# Reading the interface of a minibinder for a Shewanella YchJ protein

The surface covered by the binder, on a YchJ family protein from Shewanella, spans several strands, their flanking loops and a little helix, and mixes aromatic with acidic side chains. A 90-residue minibinder meets it mainly with three strands. All structures and binding changes here come from computation, and none has been measured.

Target sequence: MMNPNIDPTRPCPCCSLKTYNDCCQPLHLGVKALNPEQLMRSRFSAFYLGLFAYLIDTHHKNYLFDLTQQTLSDGPQPHWLTLDVISSNVIGDQGTVTFQAWFRDNKSNALDAIHEYSNFIKENGRWYYTDGVQKDPVYPKRNALCVCGSSKKFKQCCL

Starting binder: MKLKEILKLDLEEFKEFLKDAEPYENKEVPQSKIGFFSLYDPKKKITYHVFIFGYKEENTLNLLIRVRKISSGKEKSTEYTMYAIKVDKN

Co-folded model of the target and the binder:
């Protein structure tokens, strides 16, 4: 569901260093992703902004099982922090993206990440997310910048 | 038990649900993430992040349940276990 009050000039939630209107917003409005990384960034921004229909529409139907936008909207809403895209690859109509998506639990405020090697396929000219291999989070070193997006060191912010 | 019901379990119900689950050791198999919920034990100060994944094998829906324990007391730690459970399709 698109929230019409989203400031298009805000920094894009996907951490690309572009504004939303120059990064993920066109994809949320119907522009096709050029590659799996762009799709993955737009999906993180959709989680961040609560655009659950977009998440269902960009997940390949054979990999959705029982997931619906109602399931997503009724579920817990973590406080999403930042996205770190580690690598990506495209061979023909198949692609992969490795990323860490950081969040805090909405009850306990515990810091966690989705660390995933994700698969993508292109069908009828559109990229879709399918599935992925789960990996353990790799936390920043104590003196590195915090994953919350502040300019503070990890040890002085989210450690 | 249906996926919708699993996603609504509280901590004690979840512990009972996992009682008969089989540990799953193959971490290299791709999975479709189809659910997430969290549970908090305030006495032990442990957060459980529970990720639900699906895959088809033969004619059954198989769930993989990844549980991450996050301690927040003086002994901070993070660990996880994965389980395989066969469930009815909803």
């Amino acid at each position: 569901m698109m929230n019409p009050n989203i400031d298009p000039t805000r920094p894009c939630p996907c951490c690309s260093l572009k504004t939303y209107n120059d990064c993920c917003q066109p994809l949320h409005l119907g522009v096709k992703a050029l590659n799996p990384e762009q799709l993955m960034r737009s999906r993180f921004s959709a989680f961040y902004l609560g655009l659950f229909a977009y998440l269902i529409d960009t997940h390949h139907k054979n990999y959705l099982f029982d997931l619906t936008q109602q399931t997503l909207s009724d579920g817990p809403q973590p406080h999403w922090l930042t996205l770190d895209v580690i690598s990506s690859n495209v061979i023909g109509d198949q692609g992969t993206v490795t990323f860490q998506a950081w969040f805090r639990d909405n009850k306990s405020n515990a810091l966690d990440a989705i660390h995933e090697y994700s698969n993508f396929i292109k069908e009828n000219g559109r990229w879709y997310y399918t599935d992925g291999v789960q990996k353990d989070p790799v936390y920043p070193k104590r003196n590195a910048l915090c994953v919350c997006g502040s300019s503070k060191k990890f040890k002085q912010c989210c450690l | 038990m249906k996926l919708k019901e699993i996603l609504k379990l509280d901590l004690e119900e979840f512990k009972e649900f996992l009682k008969d689950a089989e540990p799953y050791e193959n971490k290299e198999v791709p999975q479709s993430k189809i659910g997430f919920f969290s549970l908090y034990d305030p006495k032990k100060k442990i957060t459980y992040h529970v990720f639900i994944f699906g895959y088809k094998e033969e004619n059954t829906l198989n769930l993989l349940i990844r549980v991450r324990k996050i301690s927040s007391g003086k002994e901070k730690s993070t660990e996880y276990t994965m389980y395989a459970i066969k469930v009815d399709k909803n």

Each step makes substitutions in the current lead, initially the starting binder, and is compared with that lead.

## The strand face and its rim

Step 1 is L3F/Y40R. Binder L3 has no steady contact, while Y40 rests against target S108. Is this variant predicted to bind worse than the current lead? Yes, so it is dropped. F3 only grazes target T71, R40 scarcely reaches S108, and binder T47 leaves target A110. Thinner contact at this rim may be responsible.

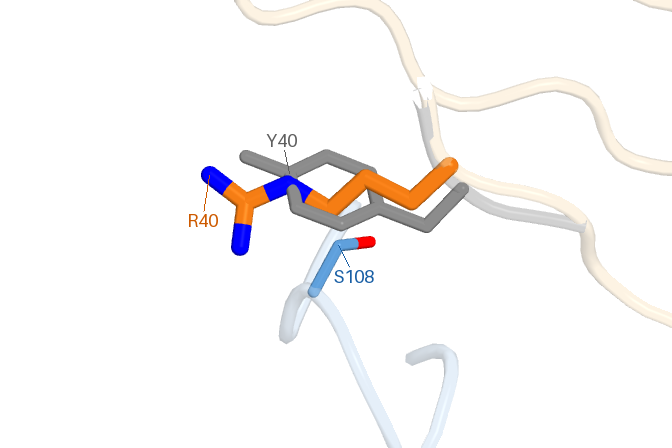
Y40R near target S108, with the old side chain gray, the new one orange and target residues blue. In every panel, a dashed line is a polar contact in that particular model; the discussion ignores those that don't recur across predictions.

Binder F36 lies against target P76 and F103, and K76 skims target L159. Would step 2, F36L/K76R, tighten or loosen the modelled grip? Loosen it, and the lead stays. L36 keeps F103 but loses P76, suggesting that leucine fills less of this site than a ring does. R76 gains contacts but approaches the like-charged target R104, another possible cost.

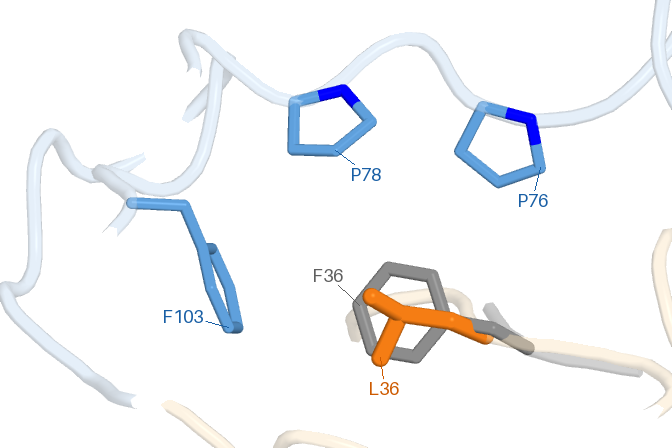
F36L with target P76, P78 and F103.

Step 3, P30M/I34V, replaces a proline lying along target D131, G132 and V133 and an isoleucine touching target F65. Does predicted affinity rise or fall? Neither, so the lead stays. M30 trades target D131 for N119 and V34 still meets F65, apparently an even exchange.

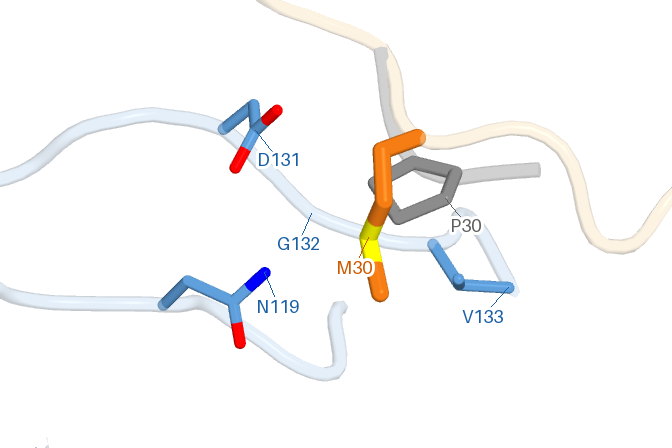
P30M with target N119, D131, G132 and V133.

Step 4 is Q31M/F36Y/N62Y. Binder Q31 pairs backbones with target G132, F36 meets target P76 and F103, and N62 has no steady partner. Is predicted binding worse? No, it is better, and this becomes the current lead. M31 keeps the pairing and adds target Q134. Y36 lies against target P78 and F103 and hydrogen-bonds to D105, while Y62 stays unengaged. Tyrosine plausibly suits a nonpolar patch edged by an acid, though its share cannot be separated.

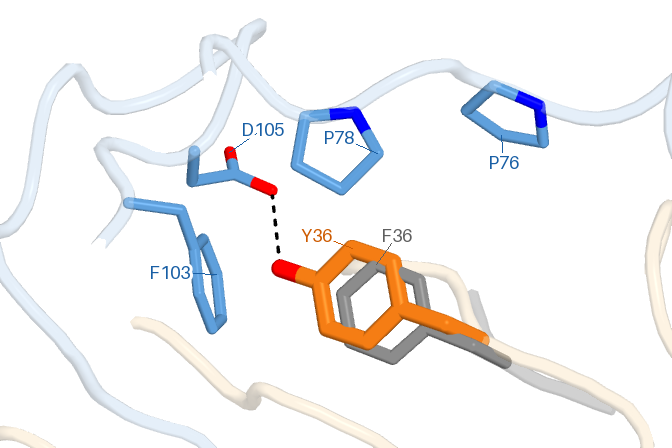
F36Y with target P76, P78, F103 and D105.

## The F65 loop and the far edge of the target

In step 5, F37V/G54E, the old residues just brush target P76 and F65, respectively. Would the computed grip tighten or loosen? Loosen, so the variant is dropped. V37 remains marginal and E54 presses against F65, while binder R66 loses its salt bridge to target D136. A carboxylate beside a nonpolar ring may be costly.

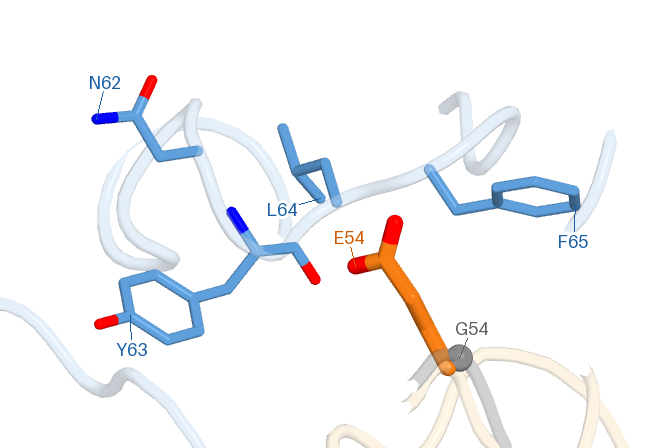
G54E with target N62, Y63, L64 and F65.

Binder K27 and E28 both graze target V133, and K27 also grazes Q134. Does step 6, K27F/E28S, gain or lose predicted affinity? Neither, and the lead stands. The replacements remain just as peripheral, which probably explains the indifference.

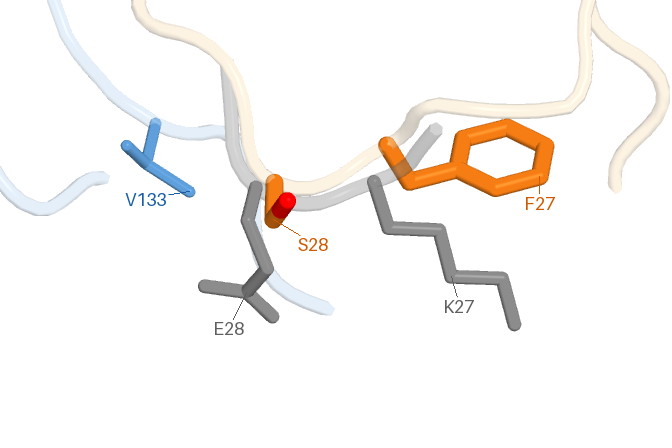
K27F/E28S near target V133.

Step 7 is L61V/R68M. Binder L61 skims target F65, while R68 forms a salt bridge with target D112 and a hydrogen bond with Y139. Is this variant predicted to bind worse? Yes, and it is discarded. V61 sits against F65, but M68 merely touches D112. Methionine cannot replace those polar bonds, the likeliest cause.

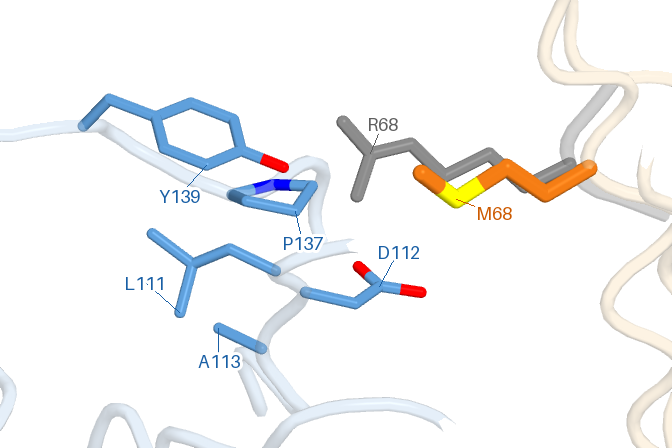
R68M with target L111, D112, A113, P137 and Y139.

Step 8, Y55M/V87F, changes a tyrosine that grazes target F65 and a valine with no steady contact. Would it tighten or loosen the modelled grip? Tighten it, giving a new lead. M55 remains marginal, but F87 reaches target F65 and D66, and binder L3 gains a backbone hydrogen bond to D66. A larger ring covering this loop is a plausible reason.

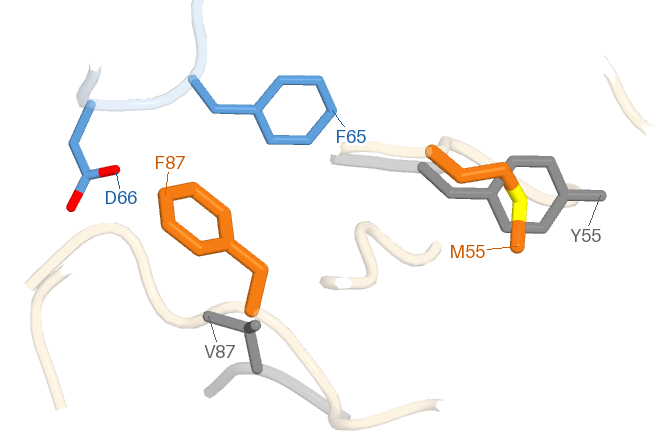
V87F/Y55M with target F65 and D66.

## Beside target Y63 and Y129

Binder S32 hydrogen-bonds to target H59 and the backbones of Y63 and T130, while I70 brushes target A110. Does step 9, S32K/I70K, lose or gain predicted affinity? It loses a great deal and is dropped. K32 touches more residues but gives up the H59 and T130 bonds, and K70 makes no steady contact. Binder K33 also loses its backbone bond to target Y129, so the long side chain may be prying the chains apart.

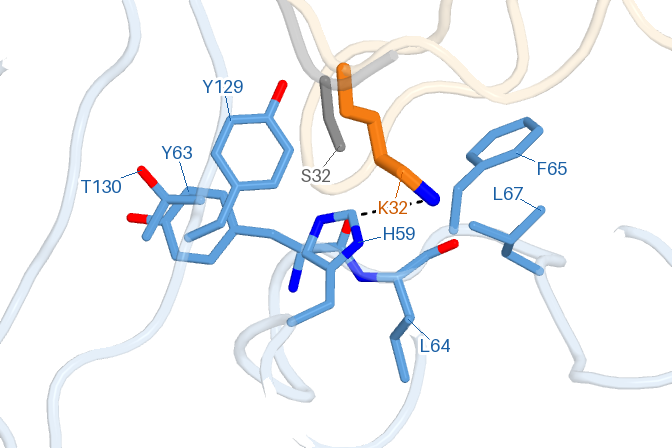
S32K with target H59, Y63, L64, F65, L67, Y129 and T130.

Step 10, V29L/S32E, changes the same serine and a valine that skims target G132 and V133. Is predicted binding worse? Yes, far worse, and the lead stays. L29 remains peripheral. E32 bonds to the backbones of target L64 and F65 in place of serine's partners, and the Y129 bond again disappears. Opposite charges fare alike at position 32, which points to size, although neither is tested alone.

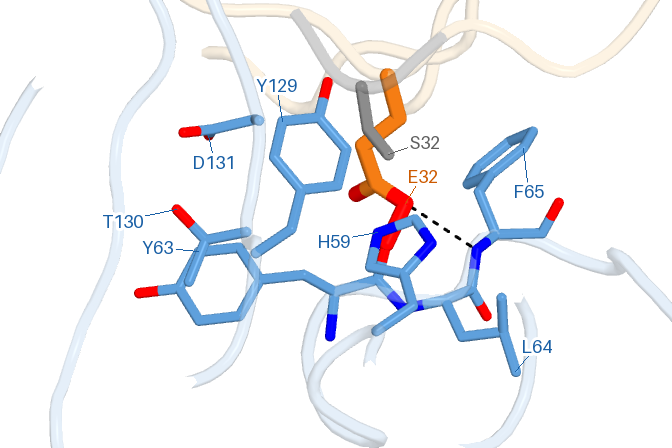
S32E with target H59, Y63, L64, F65, Y129, T130 and D131.

Step 11 is K33Y/L61K. Binder K33 touches target I114 and makes that backbone bond to Y129, while L61 rests on target F65. Would the computed grip tighten or loosen? Tighten, and the variant becomes the current lead. Y33 keeps both interactions and adds target F47, while K61 still meets F65. An aromatic ring probably suits this nonpolar recess better than a charged amine.

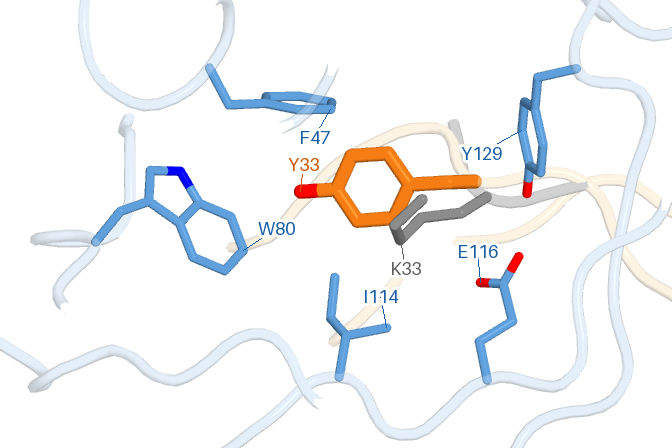
K33Y with target F47, W80, I114, E116 and Y129.

## Across the binder's strands and first helix

In step 12, L3V/I34L/H49V, binder L3 starts against target L67, I34 grazes target F65, L67 and L72, and H49 touches target D105 and hydrogen-bonds to S108 and D112. Does predicted affinity rise or fall? Neither, so the lead stays. V49 keeps only D105, while V3 engages target D66 and L34 settles against F65 and L67. Either the histidine's bonds are worth little or the other changes compensate.

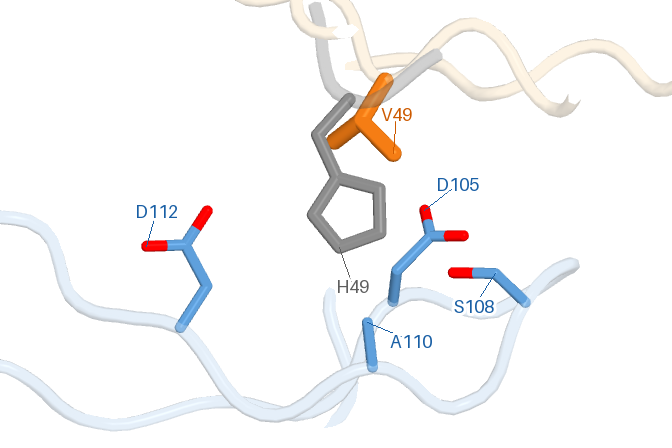
H49V with target D105, S108, A110 and D112.

Step 13, P30K/I34L, replaces the proline along target D131 to V133 and that same loosely seated isoleucine. Is predicted binding worse? No, it is equivalent, and the lead is unchanged. K30 retains only D131, and L34 again meets target F65 and L67. Position 30 seems tolerant.

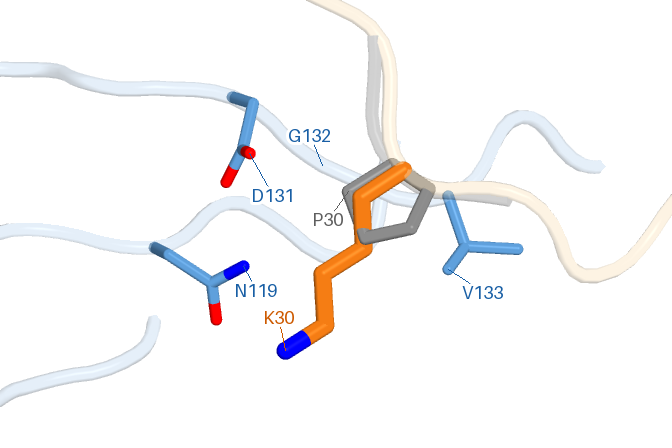
P30K with target N119, D131, G132 and V133.

Step 14 is K2S/I34L/K56R. Binder K2 has no steady partner, and I34 and K56 both skim target F65. Would the modelled grip tighten or loosen? Probably neither, so the lead remains. S2 and R56 stay peripheral, and L34 repeats its closer fit, which seems to add little.

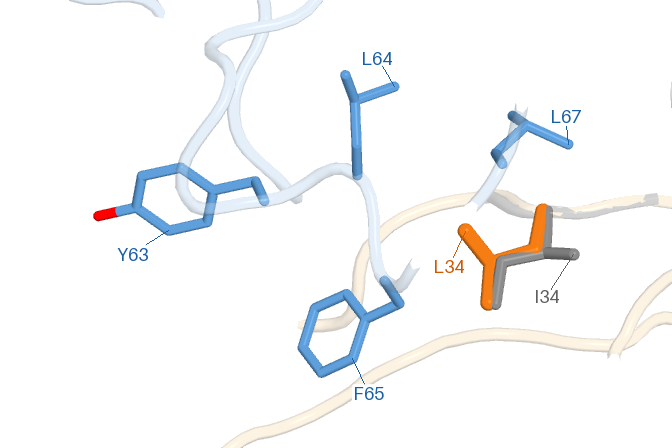
I34L with target Y63, L64, F65 and L67.

Binder Y36 covers target P78 and F103 and bonds to D105, F37 rests on target P76, and S38 hydrogen-bonds to D105 and, through the backbone, target K107. Does step 15, Y36K/F37R/S38G, gain or lose predicted affinity? It loses heavily and is discarded. K36 keeps P78 and F103 and forms a salt bridge with D105, but R37 disengages and G38 loses both bonds. One salt bridge apparently cannot repay two rings and the serine, and glycine may also destabilize the strand.

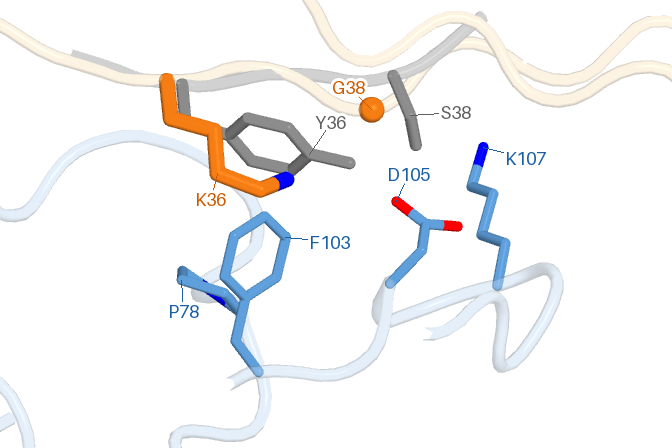
Y36K/S38G with target P78, F103, D105 and K107.

Step 16 is Y33L/Y36F/K61L. Binder Y33 engages target F47, I114 and Y129, Y36 engages target P78, F103 and D105, and K61 touches target F65. Is predicted binding worse? Yes, and the lead stays. L33 keeps only I114, F36 loses the D105 hydrogen bond, and L61 still meets F65. This fits a role for both tyrosines without isolating either.

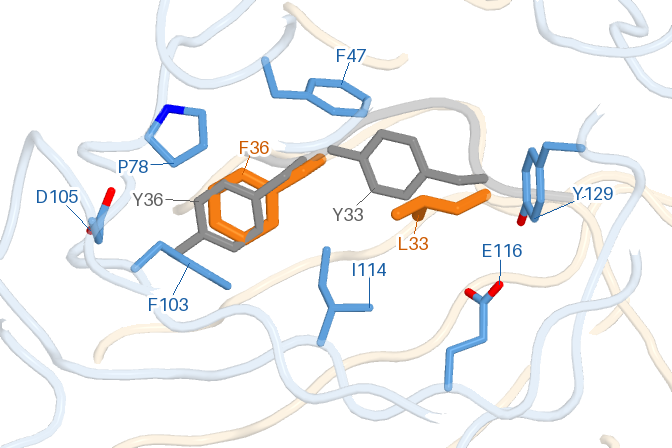
Y33L/Y36F with target F47, P78, F103, D105, I114, E116 and Y129.

Step 17, L3K/R68K/Y80M, replaces the leucine on target L67, the arginine bonded to target D112 and Y139, and a tyrosine that bonds to D112 and touches target P137. Would the computed grip tighten or loosen? Loosen, so it is dropped. K3 shifts to target F65 and D66. K68 keeps both bonds but lies less snugly against D112, and M80 trades its partners for target D136. Weaker engagement of D112 may be the cause.

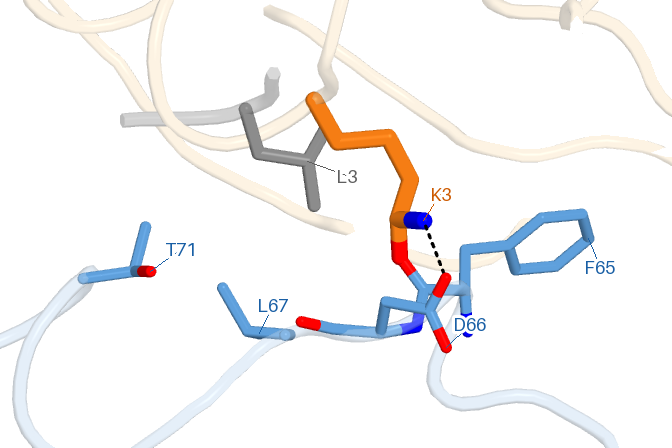
L3K with target F65, D66, L67 and T71.

Step 18 is K4A/E28F/R66V. Binder K4 and E28 graze target T71 and V133, respectively, while R66 touches target Q134 and forms a salt bridge with D136. Does predicted affinity rise or fall? Neither, and the lead stands. A4 and F28 stay marginal, and V66 loses steady contact. That salt bridge seems dispensable, perhaps because water competes for it.

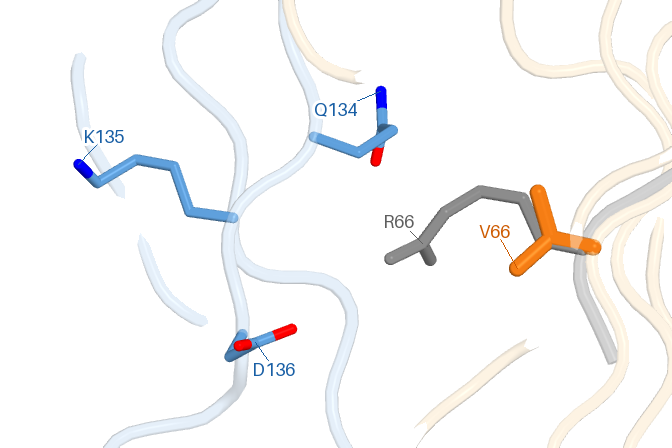
R66V with target Q134, K135 and D136.

## What this target wants

The best design is the lead from step 11, carrying Q31M/K33Y/F36Y/Y55M/L61K/N62Y/V87F. It is predicted to bind far better than the start, with a confidently modelled interface.

Final binder: MKLKEILKLDLEEFKEFLKDAEPYENKEVPMSYIGYFSLYDPKKKITYHVFIFGMKEENTKYLLIRVRKISSGKEKSTEYTMYAIKFDKN

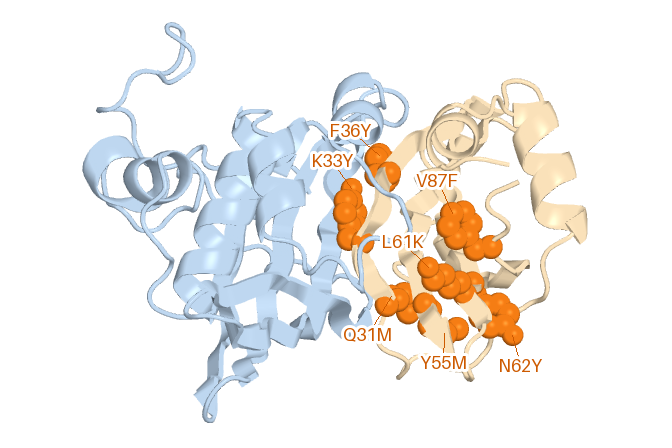
The final complex, with the target pale blue, the binder pale orange and side chains that differ from the start as orange spheres.

Although every substitution is tested in company, the predictions favor a consistent arrangement. The binder's first strand carries the core: backbone pairing from position 31 to target G132, a small serine at 32, tyrosine at 33 against target F47 and I114, and tyrosine at 36 spanning target P78, F103 and D105. They also favor keeping binder F37 on target P76 and S38 bonded to D105, placing a ring at 87 over target F65, and presenting binder R68 and Y80 to target D112.

Binder positions 27, 28, 30, 34 and 66 appear tolerant. The predictions argue against long charged side chains at binder position 32, an acid at 54 beside target F65, removing the rings at 33, 36 and 37, and stripping target D112 of its arginine and tyrosine partners.